# Side-chain replacements in a minibinder against the lipoprotein Blc

The target is the outer membrane lipoprotein Blc from Bacteroidota.

Target sequence: MDTKKLLIGGGLLLGAAALAYRQLKTIPSGVKAVRPFDVSKFLGEWYEAARFDYLFEKHVDYATAEYSLNDDGSIKVVNRGYNYKKKKQVEAVGRAVFAGDEDEARLKVSFWGPFYSGYNVIAIDDKYKYALVCGRNRHYLWILSRDKNMPDDIAKSYMEKAEQLGFDTSKLIWTTYN

Starting binder: MDRYELQLLKTFVDAKDYMADPSLTREEKVAAFRTFVRYLREFRREHGPVDASEMLRELRELIQ

The predicted pose of the binder on its target:
Amino acid sequence: MDTKKLLIGGGLLLGAAALAYRQLKTIPSGVKAVRPFDVSKFLGEWYEAARFDYLFEKHVDYATAEYSLNDDGSIKVVNRGYNYKKKKQVEAVGRAVFAGDEDEARLKVSFWGPFYSGYNVIAIDDKYKYALVCGRNRHYLWILSRDKNMPDDIAKSYMEKAEQLGFDTSKLIWTTYN
Amino acid sequence: MDRYELQLLKTFVDAKDYMADPSLTREEKVAAFRTFVRYLREFRREHGPVDASEMLRELRELIQ
């Protein structure tokens, strides 16, 4: 085994050590990411209007995500929120890259090393104000909004689309703002 | 220090999802587990002690 062949891209390696870095599916079967997608319109801050209840967001209210470009063309991801049990702000900084073409909203997000999650915009409005996002499988779903209050029609439309794609929208936890 | 706990949890979830994929061989799972242990060592060096016993137990169970 030639160890010099062990590093490819974001952690996929060939050979014995390379077995730890297999390229996994980033989007559920039968789900298509938005295309065309303009990442420059997606940058900036988003409120998390709804989510499923994940380990990393348990007891976290008022979650936000901020996206900007790094110097190397990758996307900087800053997730923030308030942990109401620990009564403190929480933050995670990650990096996203496109999993395929840059006009398809199918991305990988990593917070450290070779481990990543899928990030797929599967619905978005023409002004990039409201987005439906899923992860690598149907256990991961978010609704993002530029506004703290999301129009009911758009929320209903995104829930209907998610249900048609096999997501259980009854698991969504909606953020309430004053 | 506390601000980095979310990053630890997200990395743990990503590692767990990777290791739970049925297409991975046992060798690939062991290598991923060792990579997470290295991350944890770096995390502790930079941010101080953290109890990761449950995270490590869950990942170890995926190796079988």

All structures and binding changes described here are computed predictions, with no measurement to confirm them.

## Mutant 1: L9V/Y18R

L9V/Y18R ranked far worse than the starting design, which remained the parent (the best design so far). No reliable binding pose emerged. Binder L9 had rested against target L55 and F56, while Y18 had lain against target Y21, R22 and L24 and hydrogen-bonded to the R22 backbone. Valine has less reach than leucine, and arginine could repel R22, so either replacement may have contributed.

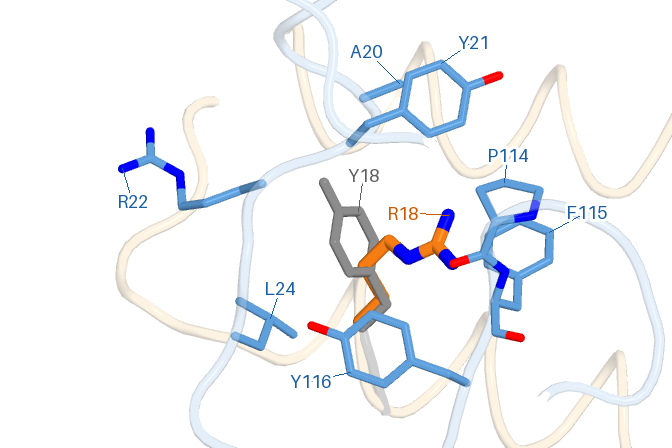
Y18R overlaid on the parent's pose near target Y21, R22 and L24, with the old side chain gray, the new one orange and target residues blue. Only one of the repeated predictions is pictured each time, with dashes for its possible hydrogen bonds; a bond that most other predictions lack is treated as absent in the text.

## Mutant 2: R3F/A15R/E28K

With R3F/A15R/E28K, the modelled interface deteriorated sharply and the binder could not be placed with confidence. Binder R3 and E28 had formed salt bridges with target E91 and R22, and neither new residue could do so. The small A15 had sat against target F115, where arginine might not fit.

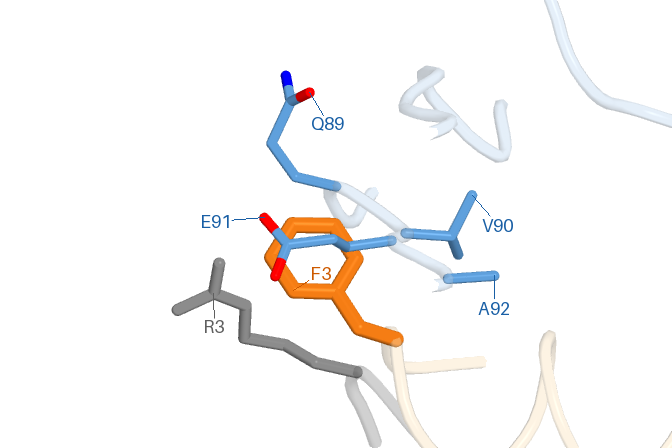
R3F overlaid on the parent's pose beside target V90, E91 and A92.

## Mutant 3: K29R/Y39F

K29R/Y39F came out ahead in the prediction and became the parent. Position 29, in the binder's second helix, had no lasting target contact before or after. F39 kept tyrosine's packing on target W112, suggesting that the hydroxyl was dispensable. Binder E42 gained packing on W112 as T11 lost it, and E28 settled against target R22. The gain could not be assigned to either replacement alone.

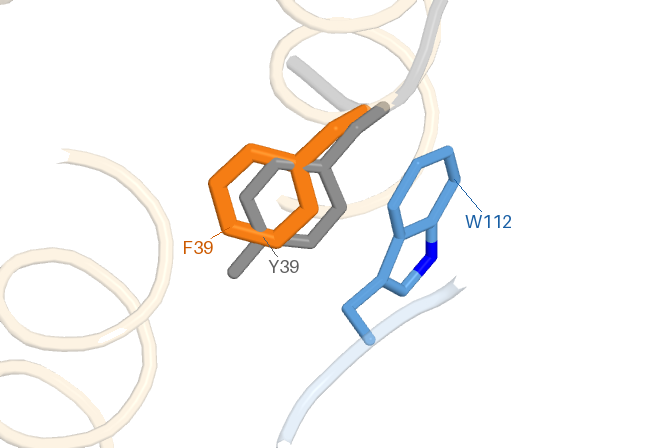
Y39F next to target W112.

## Mutant 4: R3K/D14F/T35Y

R3K/D14F/T35Y was computed to be strongly unfavorable, leaving no trustworthy pose. Binder R3 had held target E91 through backbone hydrogen bonding and a salt bridge, and D14 had lain along target F115, Y116 and S117. T35 had hydrogen-bonded to target Y21 while nestling against W112, P114 and F115. A tyrosine might have overfilled that space.

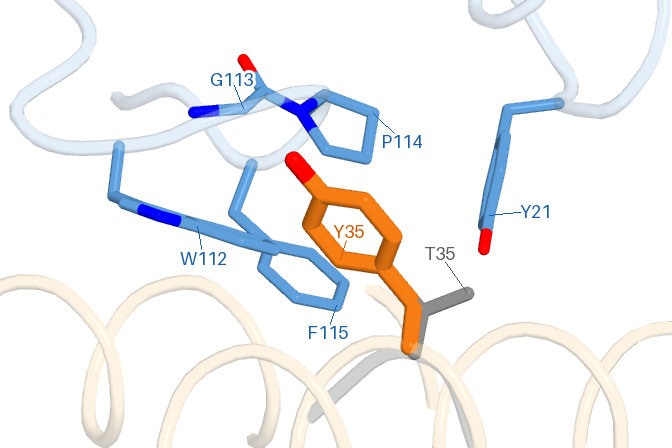
T35Y overlaid on the parent's pose among target Y21, W112, P114 and F115.

## Mutant 5: L9R/V13R/D14E

L9R/V13R/D14E fell far behind the parent in the prediction, and its placement was uncertain. Binder L9 and V13, a turn apart on the first helix, had covered target L55 and F56, with V13 also reaching Y140. Arginines probably suited this oily patch poorly, although the longer acid at 14, beside target F115, could also have mattered.

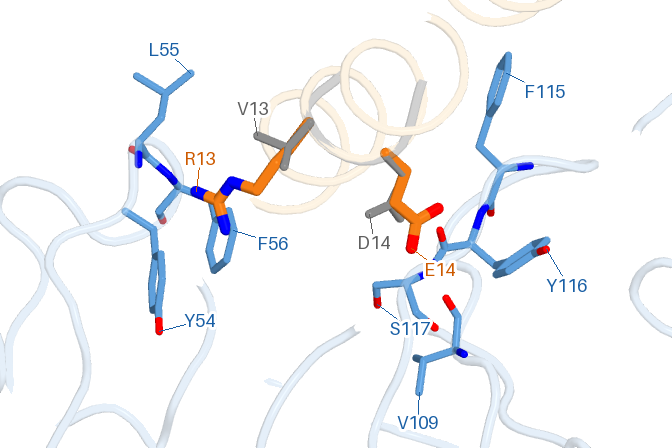
D14E and V13R overlaid on the parent's pose near target L55, F56, F115 and Y116.

## Mutant 6: L6Q/E28D

L6Q/E28D ranked worse. Binder Q6 stayed against target V90, E91 and A92, but traded leucine's packing on F56 and N79 for a hydrogen bond to the F56 backbone. Binder R3 also lost its backbone bond to E91. Since D28 preserved both the packing and the salt bridge with target R22, the changes around position 6 seemed the likelier cause.

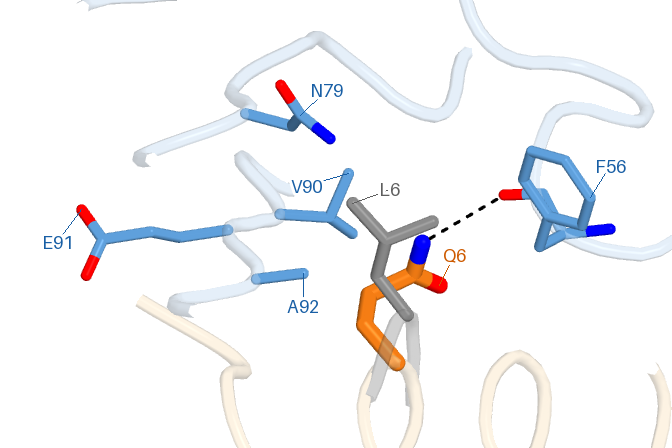
L6Q among target F56, N79, V90, E91 and A92.

## Mutant 7: D14F/D21S

D14F/D21S ranked level with the parent and was not carried forward. Binder F14 kept the aspartate's contacts and extended to target S110 and F111, while S21 only grazed target L24. Elsewhere, binder Q7 and K10 gained hydrogen bonds, but L9 lost packing on target L55 and D17 on Y140. Phenylalanine could evidently fit at 14, which shifted suspicion in mutant 4 toward R3K or T35Y.

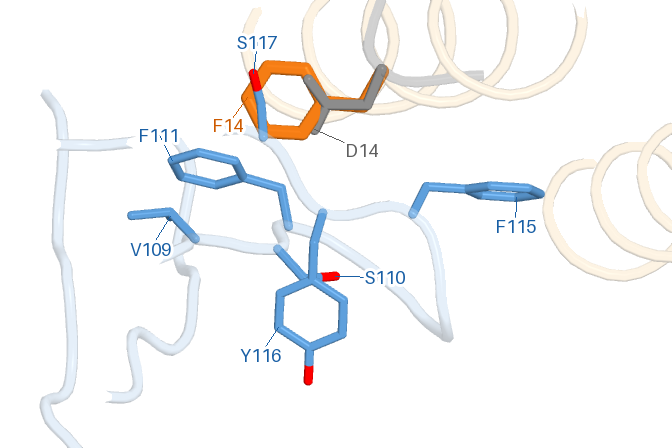
D14F beside target S110, F111, F115, Y116 and S117.

## Mutant 8: D21E/L24E

For D21E/L24E, the modelled interface deteriorated greatly. Yet both replacements in the binder's connecting loop made new salt bridges, E21 with target R136 and E24 with target R22. Packing was lost between binder D14 and target S117, D17 and Y140, and E28 and R22. Exposed ion pairs may offer little against such losses, though the contacts did not fully explain so large a drop.

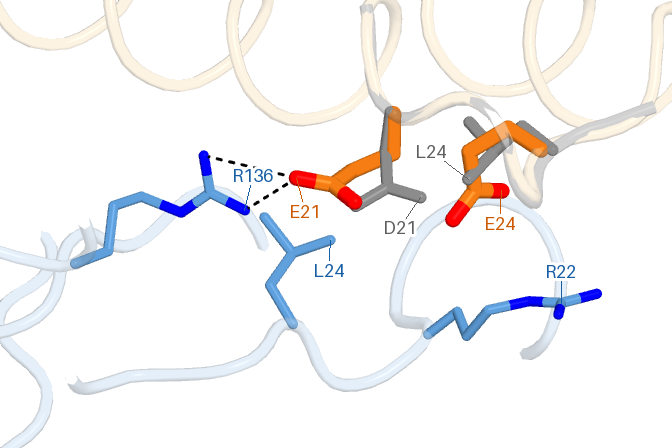
D21E and L24E with target R22, L24 and R136.

## Mutant 9: Y4R/L6V/E42T

Y4R/L6V/E42T was computed to be unfavorable. Binder Y4 had only brushed target E91, and R4 found no regular partner. The shorter V6 retained target V90 and A92 but no longer reached F56, N79 or E91. T42 gave up the glutamate's hydrogen bond and packing with target W112. New contacts from binder M1 to target Q89, V90 and E91 apparently did not compensate.

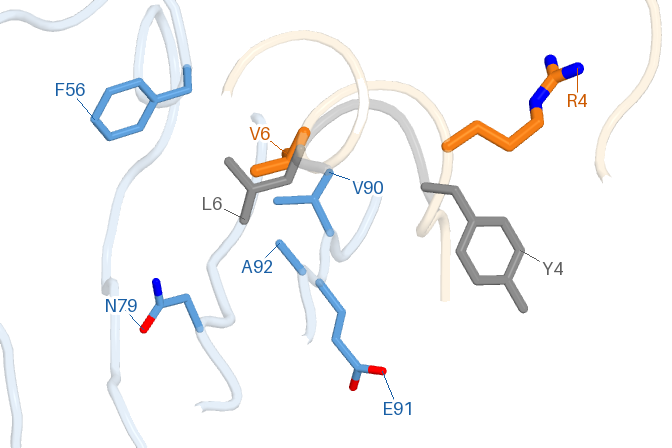
L6V and Y4R near target F56, N79, V90, E91 and A92.

## Mutant 10: D14P/D21E

D14P/D21E left the ranking essentially unchanged, so the parent stayed. Proline often disturbs helices, but binder P14 still touched target F115 and Y116, losing S117. E21 again paired with target R136, and D17 again lost packing on target Y140. With D21E tolerated here, L24E became the stronger suspect in mutant 8.

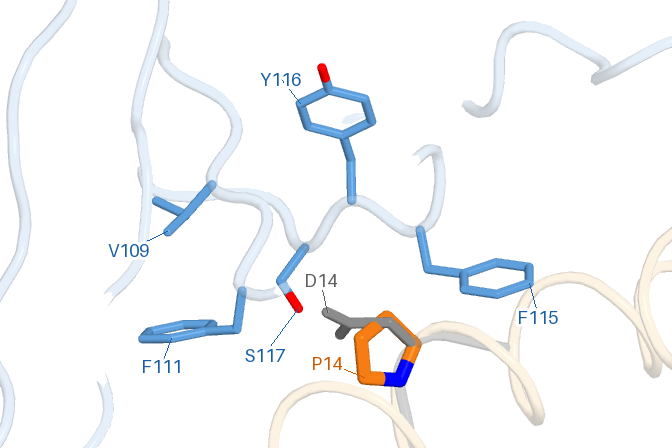
D14P beside target F115, Y116 and S117.

## Mutant 11: E28I/R38K/F39I

E28I/R38K/F39I ranked much worse and yielded no dependable complex. Isoleucine at binder position 28 could not maintain the salt bridge to target R22, and at 39 it removed the aromatic ring that had lain against target W112. Binder R38 had scarcely met W112, making its conservative replacement a less likely cause.

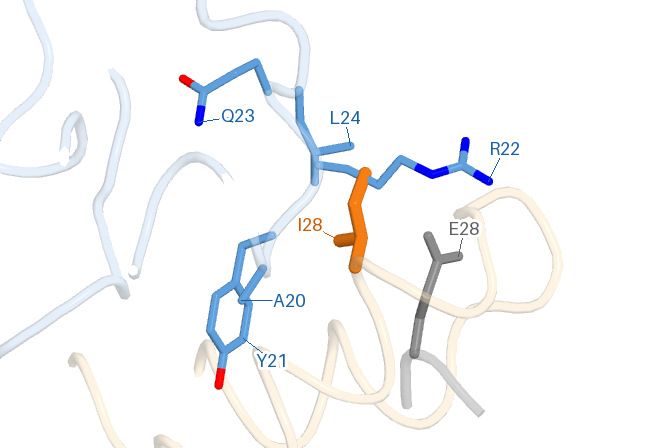
E28I overlaid on the parent's pose near target Y21, R22 and L24.

## Mutant 12: V13L/D14E/L24A

V13L/D14E/L24A came out far behind in the prediction, without a convincing pose. Leucine added bulk where binder V13 had fitted against target L55, F56 and Y140, and alanine trimmed the side chain with which binder L24 had touched target R22. D14E had also appeared in mutant 5, but was never separated from a replacement at 13.

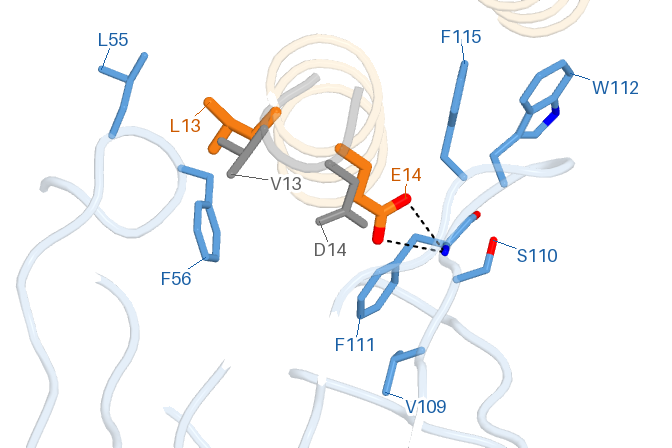
D14E and V13L near target L55, F56, F111 and F115.

## Mutant 13: L6R/K10Y

L6R/K10Y ranked about even with the parent and was not kept. Binder R6 packed on target V90 and E91, hydrogen-bonded to the F56 and N79 backbone, and formed a salt bridge with E57. Y10 retained lysine's packing on target F56 and F111, added A92 and hydrogen-bonded to N79. Together these may have offset the lost leucine packing, so position 6 did not strictly need a hydrophobic residue.

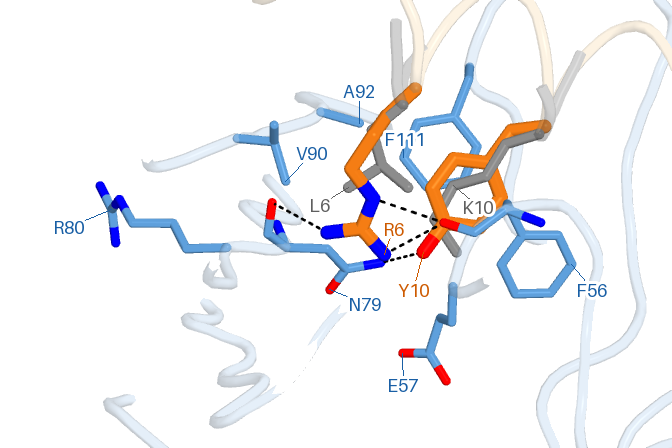
L6R and K10Y among target F56, E57, N79, A92 and F111.

## Mutant 14: D17P/L24Y/A32F

The modelled interface deteriorated severely with D17P/L24Y/A32F, and no pose was reliable. Proline removed binder D17's hydrogen bond to target Y140 and might have distorted the first helix. Aromatic rings replaced binder L24, beside target R22, and A32, against target F115, where there may have been too little room.

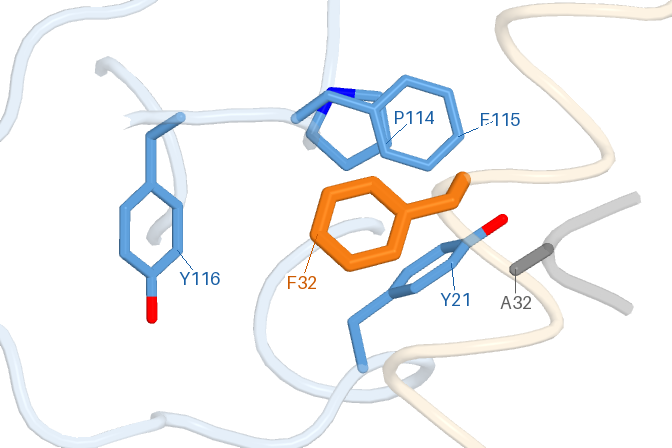
A32F overlaid on the parent's pose near target Y21, P114, F115 and Y116.

## Mutant 15: L9F/K10D/L24M

L9F/K10D/L24M was computed to be highly unfavorable, with the binding mode unresolved. Binder K10 had stretched along target F56, N79 and F111. Lysine and tyrosine both offered a nonpolar surface there, which the short, charged aspartate would largely lack. The changed shapes at 9, facing target L55 and F56, and at 24, facing R22, might also have contributed.

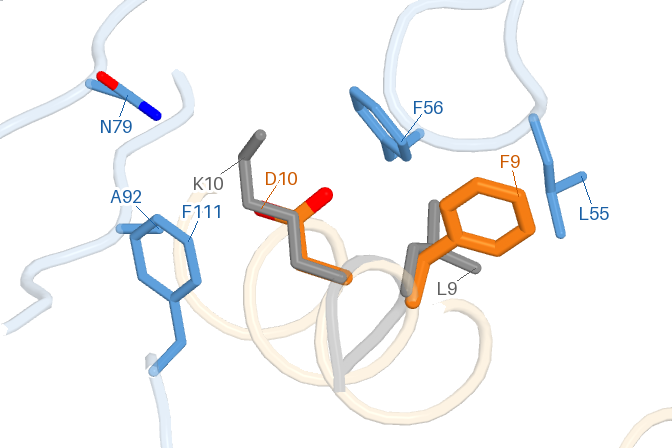
K10D and L9F overlaid on the parent's pose near target L55, F56, N79 and F111.

## Mutant 16: D2N/Y4L/A31K

D2N/Y4L/A31K ranked far below the parent and had no credible pose. Asparagine removed the charge behind binder D2's salt bridge to target K88. Binder Y4 and A31 had made only glancing contact with target E91 and Y21, respectively, so the contacts gave little explanation for the size of the loss.

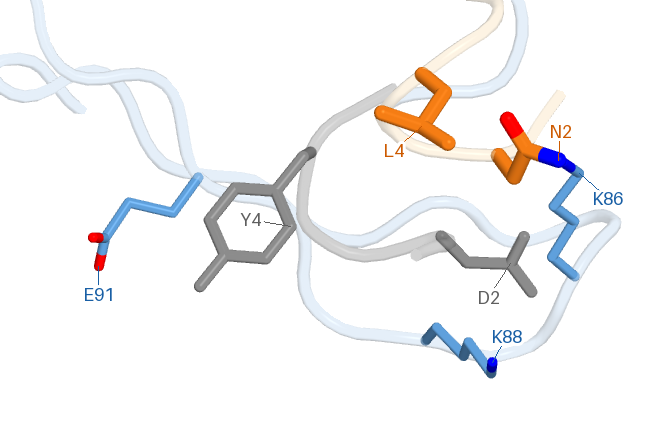
D2N and Y4L near target K86, K88 and E91.

## Mutant 17: R3Q/Y18M/A31Q

With R3Q/Y18M/A31Q, the modelled interface improved, and this mutant became the parent. Binder Q3 lost the salt bridge to target E91 but kept the backbone bond, so losing that charge probably did not by itself explain mutant 2. M18 gave up target Y21 and R22, retained target L24 and reached F115 and Y116, perhaps because a flexible, nonpolar chain suited those rings. Q31 packed on target G15. Binder Q7 gained a hydrogen bond to the target V93 backbone, while T35 lost touch with Y21. No replacement could be credited individually.

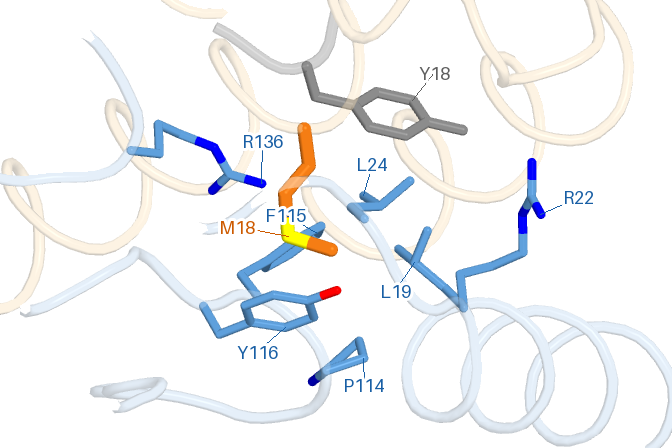
Y18M among target R22, L24, F115 and Y116.

## The final design

The best design overall was mutant 17, carrying R3Q/Y18M/K29R/A31Q/Y39F. It ranked far better than the starting binder, and its interface was predicted with confidence.

Final binder: MDQYELQLLKTFVDAKDMMADPSLTREERVQAFRTFVRFLREFRREHGPVDASEMLRELRELIQ

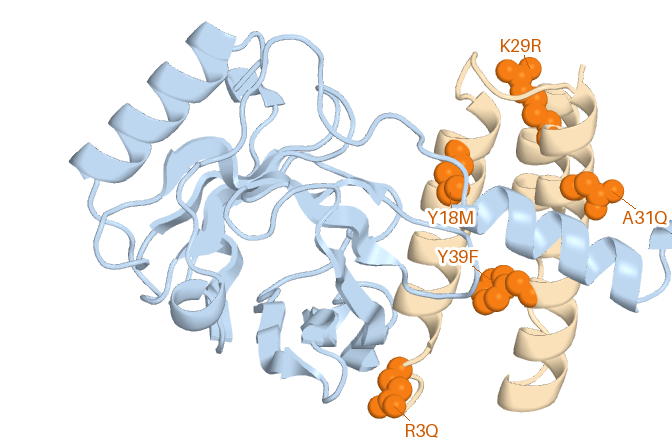
The whole final complex, with the target pale blue, the binder pale orange and the side chains that differ from the start as orange spheres.

## What the predictions favored on this target

The predictions favored a first helix that covered target L55, F56 and the nearby strand with binder L6, L9, K10 and V13. Position 6 appeared to need reach: leucine served, as did arginine alongside Y10, while mutants with valine or glutamine ranked worse. Position 10 accepted a long or aromatic side chain able to hydrogen-bond to target N79.

The target's aromatic loop was the other main surface. F115 was met by small binder residues at 15 and 35 and by M18 and F36, while W112 was met by an aromatic ring at 39 and by E42. Position 14 accepted aspartate, phenylalanine or proline.

Polar contacts surrounded this packing. The best design kept binder D2, E5 and E28 opposite target K88, K86 and R22, and D17 hydrogen-bonded to Y140. Binder Q3 and Q7 bonded to the target backbone, and position 3 needed no charge.

The predictions argued against trading packing for extra surface salt bridges. Every mutant that altered binder L9, V13 or L24, put bulk at 15, 32 or 35, or removed the negative charge at 2 or 28 ranked far worse. Each also carried other replacements, so these remained cautions rather than isolated effects.